# Recognition of RNA pyrophosphohydrolase by a minibinder

Target, RNA pyrophosphohydrolase: MIDADGFRANVGIILANTQGQVLWAKRIGHNAWQFPQGGIDRGETPMDAMYRELWEEVGLHPRHVDLLAVTQDWLRYRLPKRYVRHGQYPLCIGQKQKWFLLRLDEPNTQHIRFDEGKAEFDNWQWVSYWYPLGQVIHFKRGVYRRALQELVPELPLQQGLIIPEQNNHLLQF

Starting binder, 75 residues: MKIDPKNPNLTMALLYKYLEAKGIDVEKIDEVFKKFFEKYPKPTEMSEEQLEDLEELLKEQGIDFEEFKKKYLKE

A model of the two together, with the target as the first chain:
Amino acid sequence: MIDADGFRANVGIILANTQGQVLWAKRIGHNAWQFPQGGIDRGETPMDAMYRELWEEVGLHPRHVDLLAVTQDWLRYRLPKRYVRHGQYPLCIGQKQKWFLLRLDEPNTQHIRFDEGKAEFDNWQWVSYWYPLGQVIHFKRGVYRRALQELVPELPLQQGLIIPEQNNHLLQF
Amino acid sequence: MKIDPKNPNLTMALLYKYLEAKGIDVEKIDEVFKKFFEKYPKPTEMSEEQLEDLEELLKEQGIDFEEFKKKYLKE
């Protein structure tokens, strides 16, 4: 669905393992890597769309993951002019996204599949949390920066289990 | 408050916010992050070698790392 300002509603998925690394996936037929993402269908909440995309793109069921956080407001990027399709009303000039941070426990890594549902990716790897910021296509970088910055306080600590420090080492000044 | 350098994701997030608050251009900060994580795409901790490399990348952008290290990293 495209809003009155020309932005298509969309969700993004940052899937973290217990080491704090994130899933980074290669688009089929492109030399381009990205986080899983997809449009929100009519009648879906952002969360509904996120779980549908998780199944379609990554082959994971909601029971395989824990939802850790979601970005509070829509994050927007504009499409480069050459990607804008004229003759559509309202014109789609960009996307607006809600980003979800999920945790995948080690045993459930075996369930990752790209051949379930709609095949979007043909390769994947675990990368450091910040690696995608420098690798993503330039017009998505601002959205990636904001999502990664907003969600990082909720990223799992390296050990996966407990005895957290009583203090939170937050990023606030 | 000091952050454990063995938690690189929080360390880098804190560094980003610190540099942004000091008025450093986000394009310079992004370039440092890009170069650093191209060399270390999967670190699970922040080693002395990695911190030295980060400091050098910051110096290439004219950014001094000593204040951040003393305030926010464990010695």
């Amino acid at each position: 669905m495209i809003d009155a300002d020309g932005f298509r509603a969309n969700v993004g998925i940052i899937l973290a393992n217990t080491q704090g690394q994130v899933l980074w996936a290669k688009r089929i037929g492109h030399n381009a890597w990205q986080f899983p993402q997809g449009g929100i269908d009519r009648g879906e909440t952002p969360m509904d769309a996120m779980y549908r995309e998780l199944w379609e793109e990554v082959g994971l069921h909601p029971r395989h993951v824990d939802l850790l956080a979601v970005t509070q407001d829509w994050l927007r990027y504009r499409l480069p002019k050459r990607y804008v399709r004229h003759g559509q009303y309202p014109l789609c000039i960009g996307q607006k996204q809600k980003w979800f941070l999920l945790r995948l426990d080690e045993p459930n890594t075996q369930h990752i599949r790209f051949d379930e549902g709609k095949a979007e990716f043909d390769n994947w790897q675990w990368v450091s949390y910040w690696y995608p910021l420098g690798q993503v296509i330039h017009f998505k970088r601002g959205v990636y920066r904001r999502a990664l910055q907003e969600l990082v306080p909720e990223l799992p600590l390296q050990q996966g289990l407990i005895i957290p420090e009583q203090n939170n080492h937050l990023l606030q000044f | 408050m000091k952050i454990d350098p063995k938690n690189p994701n929080l360390t880098m997030a804190l560094l980003y916010k610190y540099l942004e608050a000091k008025g450093i251009d986000v394009e310079k900060i992004d370039e440092v992050f890009k170069k650093f994580f191209e060399k270390y795409p999967k670190p699970t901790e922040m080693s002395e070698e990695q911190l030295e490399d980060l400091e050098e990348l910051l110096k290439e952008q004219g950014i001094d790392f000593e204040e951040f290290k003393k305030k926010y990293l464990k010695e």

The site on the target comprised helical residues, including Trp130, Tyr131, Arg145 and Gln149, strand residues around Gln21 and Gln125, and loops carrying Ser128, Leu161 and Phe173. No binder described here was made or assayed, and all structures and binding effects were computed. Each candidate was built on the best design up to that point, called the template, and compared with it.

## The loops and the first helix

With T44I installed, the binder was predicted to be superior. Thr44, in a binder loop, had made a backbone hydrogen bond to the target's Gln158, whereas isoleucine packed against the target's Gln19 and Gln21. Covering the carbon portions of these glutamines probably outweighed the loss of that bond and of another, from binder Glu38 to target Gln135. This candidate became the template.

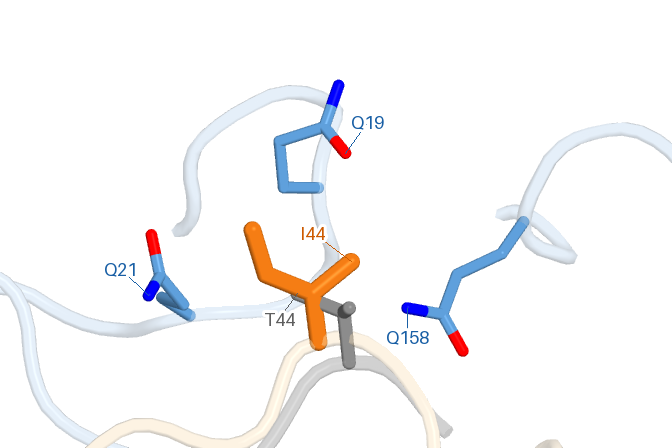
T44I with the target's Gln19, Gln21 and Gln158, showing the old side chain in gray, the new one in orange and target residues in blue. In every panel, a dashed line is a polar contact in that particular model; the text counts only contacts that most of the models share.

L10A, when compared with the template, produced equivalent predicted binding. Leu10, in the binder's first helix, had rested on the target's Leu157, while alanine only grazed its Ile162. New packing elsewhere, including binder Phe33 on target Leu133, may have compensated. Leucine was retained.

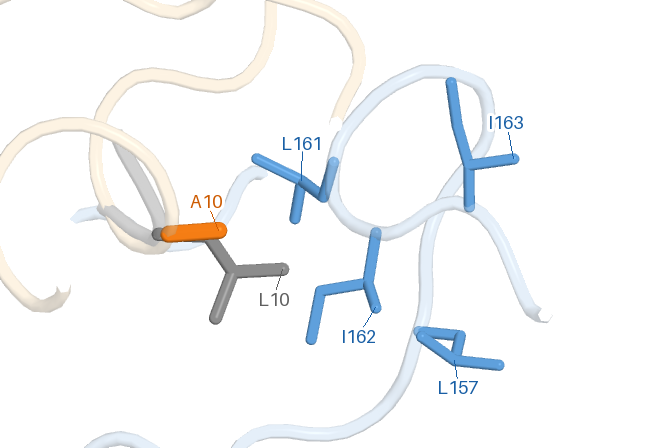
L10A with the target's Leu157, Leu161, Ile162 and Ile163.

The computed verdict on Y18Q was that binding held steady. The ring of Tyr18, also in the first helix, had lain against the target's Phe173, and glutamine found no lasting partner. The binder shifted, trading several other contacts, so the aromatic pairing appeared dispensable. The template was unchanged.

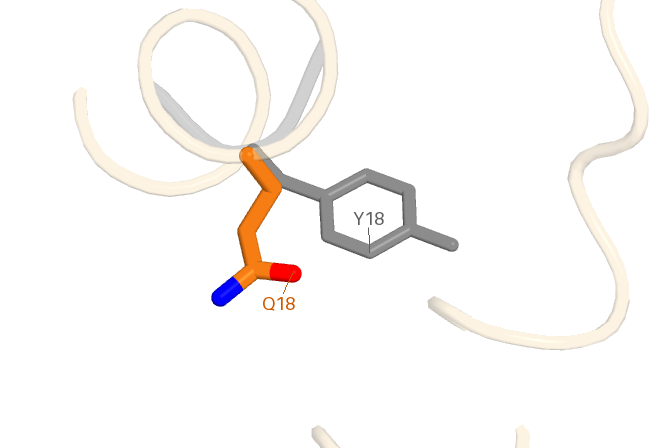
Y18Q, with the old binder laid onto the new pose and no target residue near enough to draw.

Grafting K6R onto the template improved its modelled grip. Lys6, in the binder's opening loop, had no stable contact, and arginine merely brushed the target's Gly160 and Leu161. Binder Leu10 gained packing on target Ile163, but these small changes offered little explanation. K6R was carried forward.

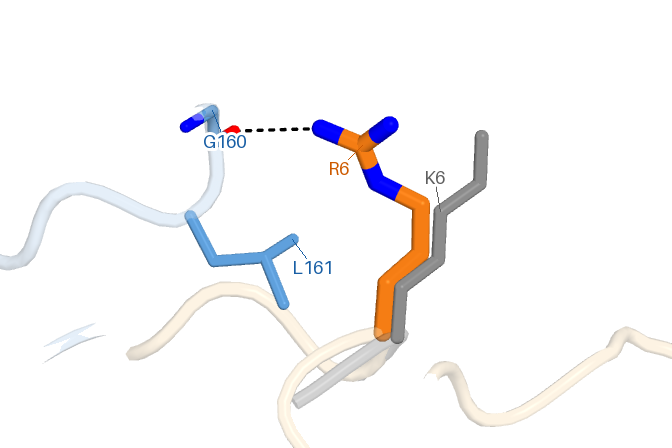
K6R with the target's Gly160 and Leu161.

According to the prediction, P41D made the binder far worse at holding the target. Aspartate preserved both contacts of this loop proline, a backbone-to-backbone hydrogen bond with the target's Ser128 and packing on its Tyr131, so lost contacts were not the explanation. Proline may have held the loop in shape, and a carboxylate may have been a poor neighbor for the aromatic ring. Pro41 stayed.

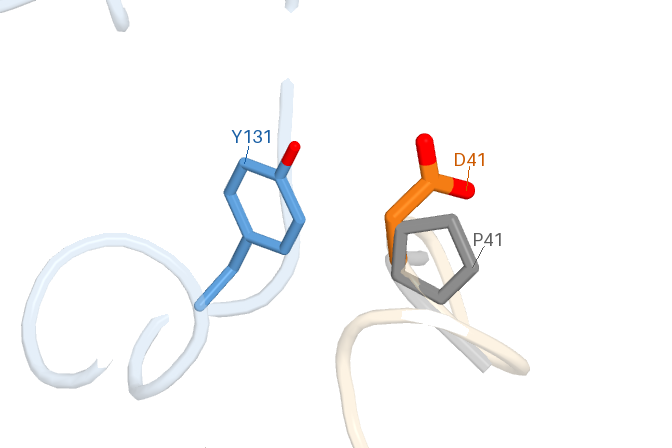
P41D with the target's Tyr131.

## The Arg145 face and its flanks

D30Y/K42R/I44V moved predicted binding essentially nowhere. In the binder's second helix, tyrosine gave up the salt bridge from Asp30 to target Arg145 and added packing on target Leu133, while binder Tyr16 lost its hydrogen bond to Arg145. In the loop, Arg42 added a hydrogen bond to the backbone of target Trp126, and Val44 kept the contacts of isoleucine. Gains and losses may have cancelled, and none of the mutations was adopted.

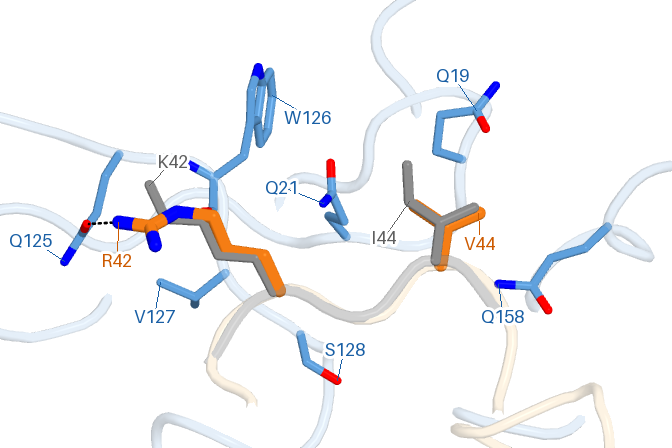
K42R/I44V with the target's Gln19, Gln21, Gln125 to Ser128, and Gln158.

With M1F/Y16V/E20N installed, the binder was expected to be far inferior. At its N-terminus, phenylalanine kept methionine's contact with target Leu170 but not with Pro164. In its first helix, Val16 packed on target Gln149 in place of tyrosine's packing and hydrogen bond with Arg145, and Asn20 lost glutamate's faint contact with Gln149. Uncovering Arg145 was a plausible cost, though no single mutation could be blamed. The template stood.

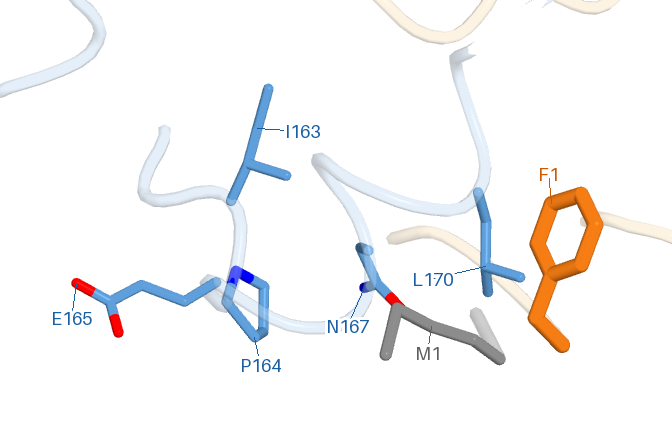
M1F with the target's Ile163, Pro164, Glu165, Asn167 and Leu170.

Relative to the template, D4M produced looser computed binding. Asp4, in the binder's opening loop, had only skimmed the target's Leu161, and methionine made no persistent contact. Binder residues 14, 42 and 44 each lost an interaction, suggesting an indirect effect on how the binder sat. The mutation was dropped.

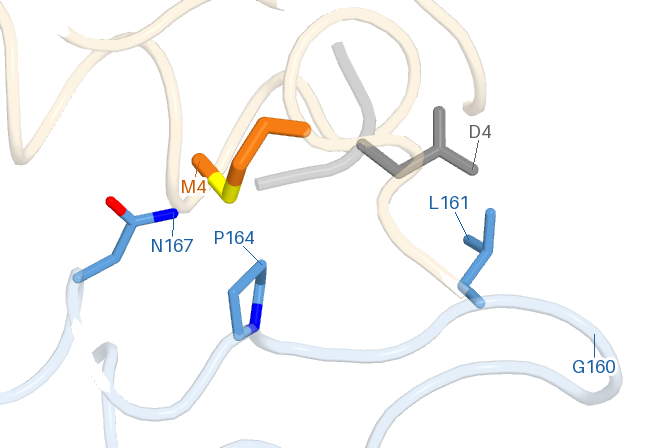
D4M with the target's Gly160, Leu161, Pro164 and Asn167.

For E20L, the predicted verdict was worsened binding. Binder Glu20 had just reached the target's Gln149, and leucine engaged nothing consistently. Packing of binder Val26 on target Arg145 and binder Tyr72 on target Phe173 also disappeared. An acidic side chain may have suited this arginine-rich face better than a neutral one, and glutamate remained.

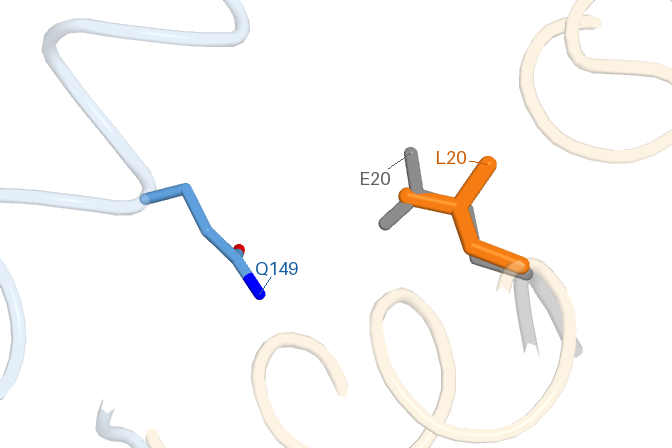
E20L with the target's Gln149.

## The edge at Phe173

Grafting K17M onto the template loosened its predicted grip. Lys17, in the binder's first helix, had packed on the target's Phe173. Methionine, though similar in length, did not hold that contact, and binder Leu14 came away from target Leu171. The candidate was set aside.

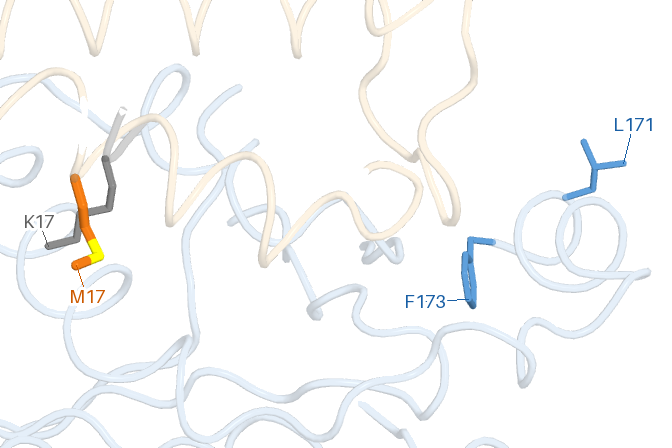
K17M with the target's Leu171 and Phe173.

By the prediction, K17S made the binder worse at holding the target. Serine nevertheless packed on the target's Leu171 and Phe173 and formed a hydrogen bond to the Leu171 backbone. Both replacements removed a positive charge, so that charge may have mattered more than close contact. Lys17 was kept.

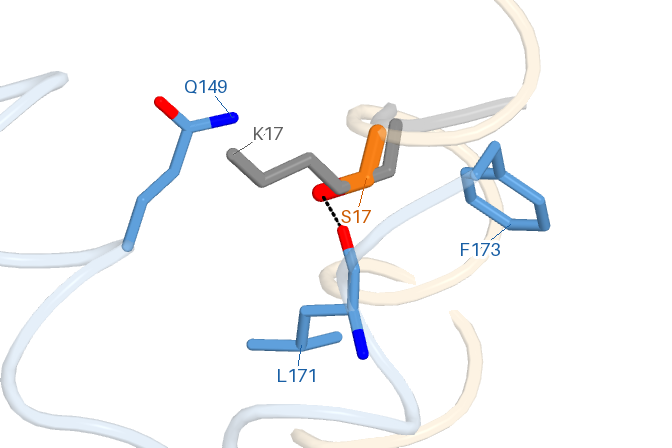
K17S with the target's Gln149, Leu171 and Phe173.

## The helices along Arg141 and Arg145

I3V/Y18E/D30I pushed modelled binding downward. Binder Val3 grazed target Asn167 instead of Leu170, and Glu18 lost tyrosine's contact with target Phe173. Ile30 still packed on target Arg141 but could not form aspartate's salt bridge with Arg145. A new bridge from binder Glu27 to Arg141 evidently did not make up for the combined losses, and the template was kept.

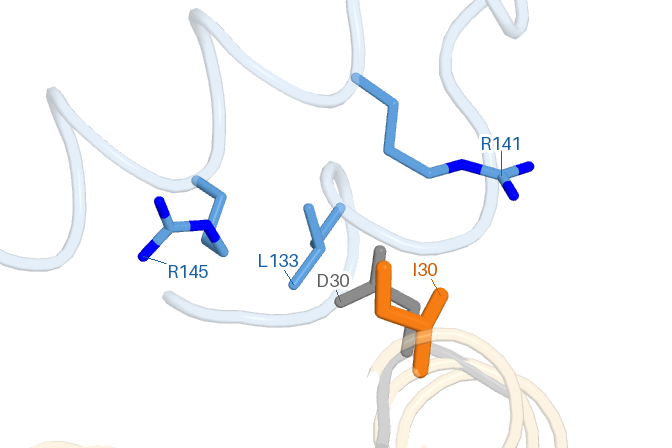
D30I with the target's Leu133, Arg141 and Arg145.

With Y16D/V26D/K34Q installed, the binder was predicted to be much inferior. Yet binder Asp16 and Asp26 both formed salt bridges with target Arg145, Asp16 also bonded to target Gln149, and Gln34 preserved lysine's contacts with target Gly134. Crowding carboxylates near binder Asp30 may have cost more in repulsion and lost hydration than the bridges returned, especially without tyrosine's packing. The mutations were not separated, and none was retained.

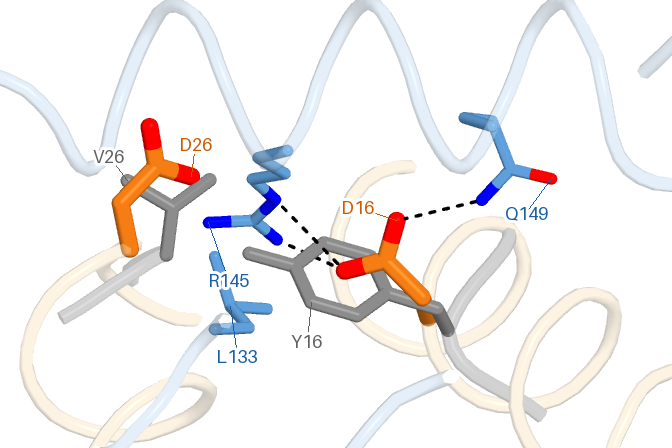
Y16D/V26D with the target's Leu133, Arg145 and Gln149.

## Around Ser128 and Trp130

P43A, compared with the template, gave tighter predicted binding. Binder Pro43 had packed on the target's Ser128, whereas alanine made a backbone hydrogen bond to it. Neighboring Lys42 also gained a bond to the backbone of target Trp126. Removing the proline ring frees an amide NH and relaxes the backbone, which probably let the loop fit more closely. This became the template.

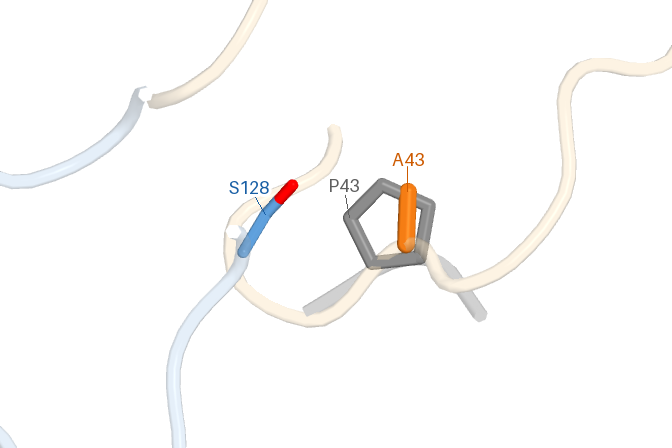
P43A with the target's Ser128.

The computed verdict on A13G/Y16L/K42Y was improved binding. In the binder's first helix, Gly13 gave up alanine's packing on target Trp130 and made a backbone hydrogen bond to Gln149. Leu16 lost tyrosine's hydrogen bond but spanned the target's Trp130, Arg145 and Gln149. In the loop, Tyr42 kept the bonds to target Gln21 and Gln125 and exchanged the one to Trp126 for packing on Val127. Binder Glu20 also gained a salt bridge with target Arg146. Broader nonpolar contact was a likely benefit, but credit could not be divided, and all three mutations entered the template.

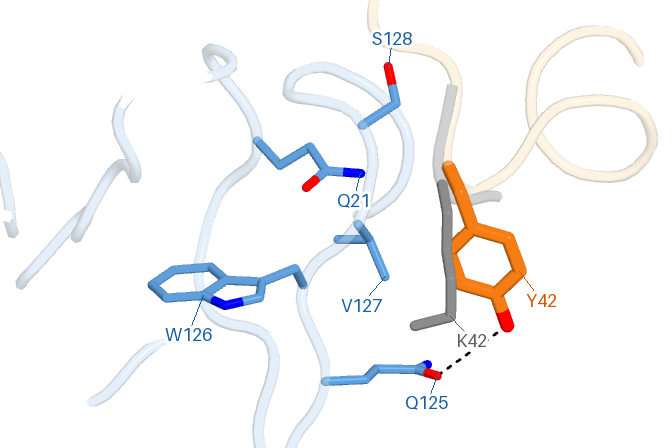
K42Y with the target's Gln21, Gln125, Trp126, Val127 and Ser128.

## The loops near Leu161

Grafting R6T onto the template left its modelled grip unchanged. Binder Arg6 had no stable partner in this template, and threonine scarcely reached the target's Leu161. The earlier gain from K6R therefore seemed unlikely to reflect a specific arginine contact. Arg6 stayed.

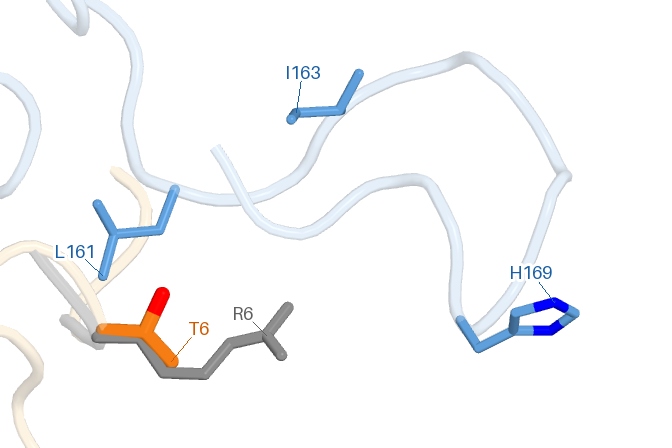
R6T with the target's Leu161, Ile163 and His169.

According to the prediction, I44M made the binder neither better nor worse at holding the target. Although the pose shifted, methionine packed on the target's Gln19 and Gln21 as isoleucine had. The position appeared to accept nonpolar side chains of differing shape, and isoleucine was retained.

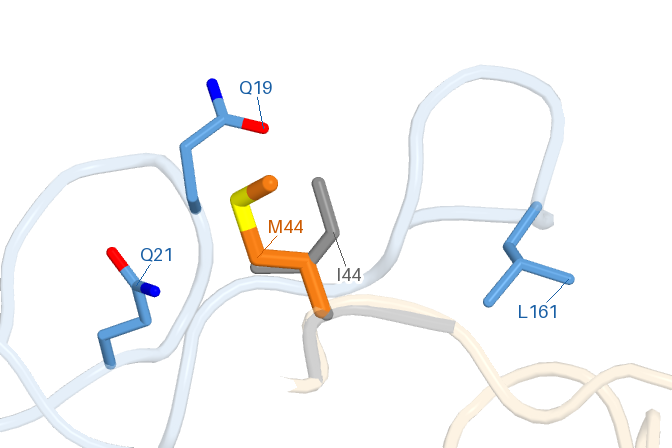
I44M with the target's Gln19, Gln21 and Leu161.

N7M left predicted binding essentially where it was. Asn7, in the binder's opening loop, had lightly touched the target's Leu161, while methionine packed on both Leu157 and Leu161. The contacts did not show why this nonpolar match brought no gain, and the mutation was not adopted.

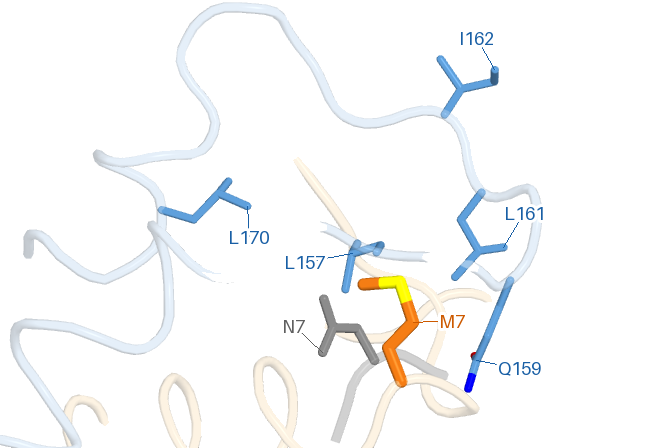
N7M with the target's Leu157, Gln159, Leu161, Ile162 and Leu170.

## The assembled interface

The best design carried K6R/A13G/Y16L/K42Y/P43A/T44I. It was predicted to bind far better than the starting binder, through a confidently modelled interface.

Final sequence: MKIDPRNPNLTMGLLLKYLEAKGIDVEKIDEVFKKFFEKYPYAIEMSEEQLEDLEELLKEQGIDFEEFKKKYLKE

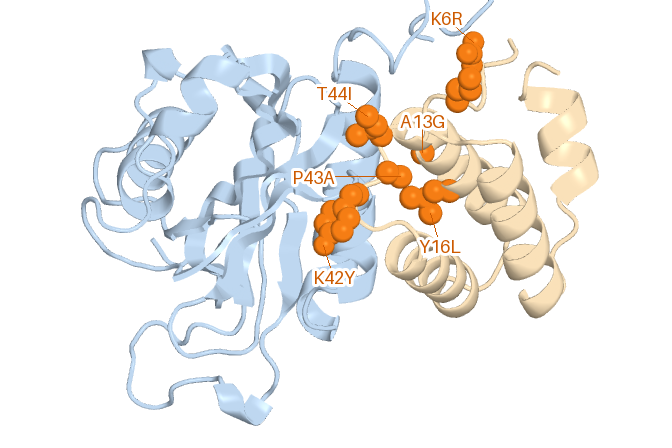
The final complex, with the target in pale blue, the binder in pale orange and the side chains that differ from the start as orange spheres.

The predictions favored a nonpolar cover for the target's Trp130, supplied by binder Met12, Leu16, Phe33 and Phe37, with Asn9 adding hydrogen bonds. Beside it, binder Val26 packed on target Arg145, and Asp30 and Glu20 paired with Arg145 and Arg146. Leu16 and Tyr42 were favored as a set with Gly13. The binder loop along the target's Ser128 and Gln21 did best with proline at 41, alanine at 43 and a nonpolar side chain at 44.

The predictions disfavored aspartate at binder position 41 and the tested replacements of Asp4, Lys17 and Glu20. Combinations that put valine or aspartate at 16 also fared badly, including one that added salt bridges to target Arg145. Binder positions 7, 10 and 18 tolerated single changes without predicted benefit, as did position 6 once arginine was in place.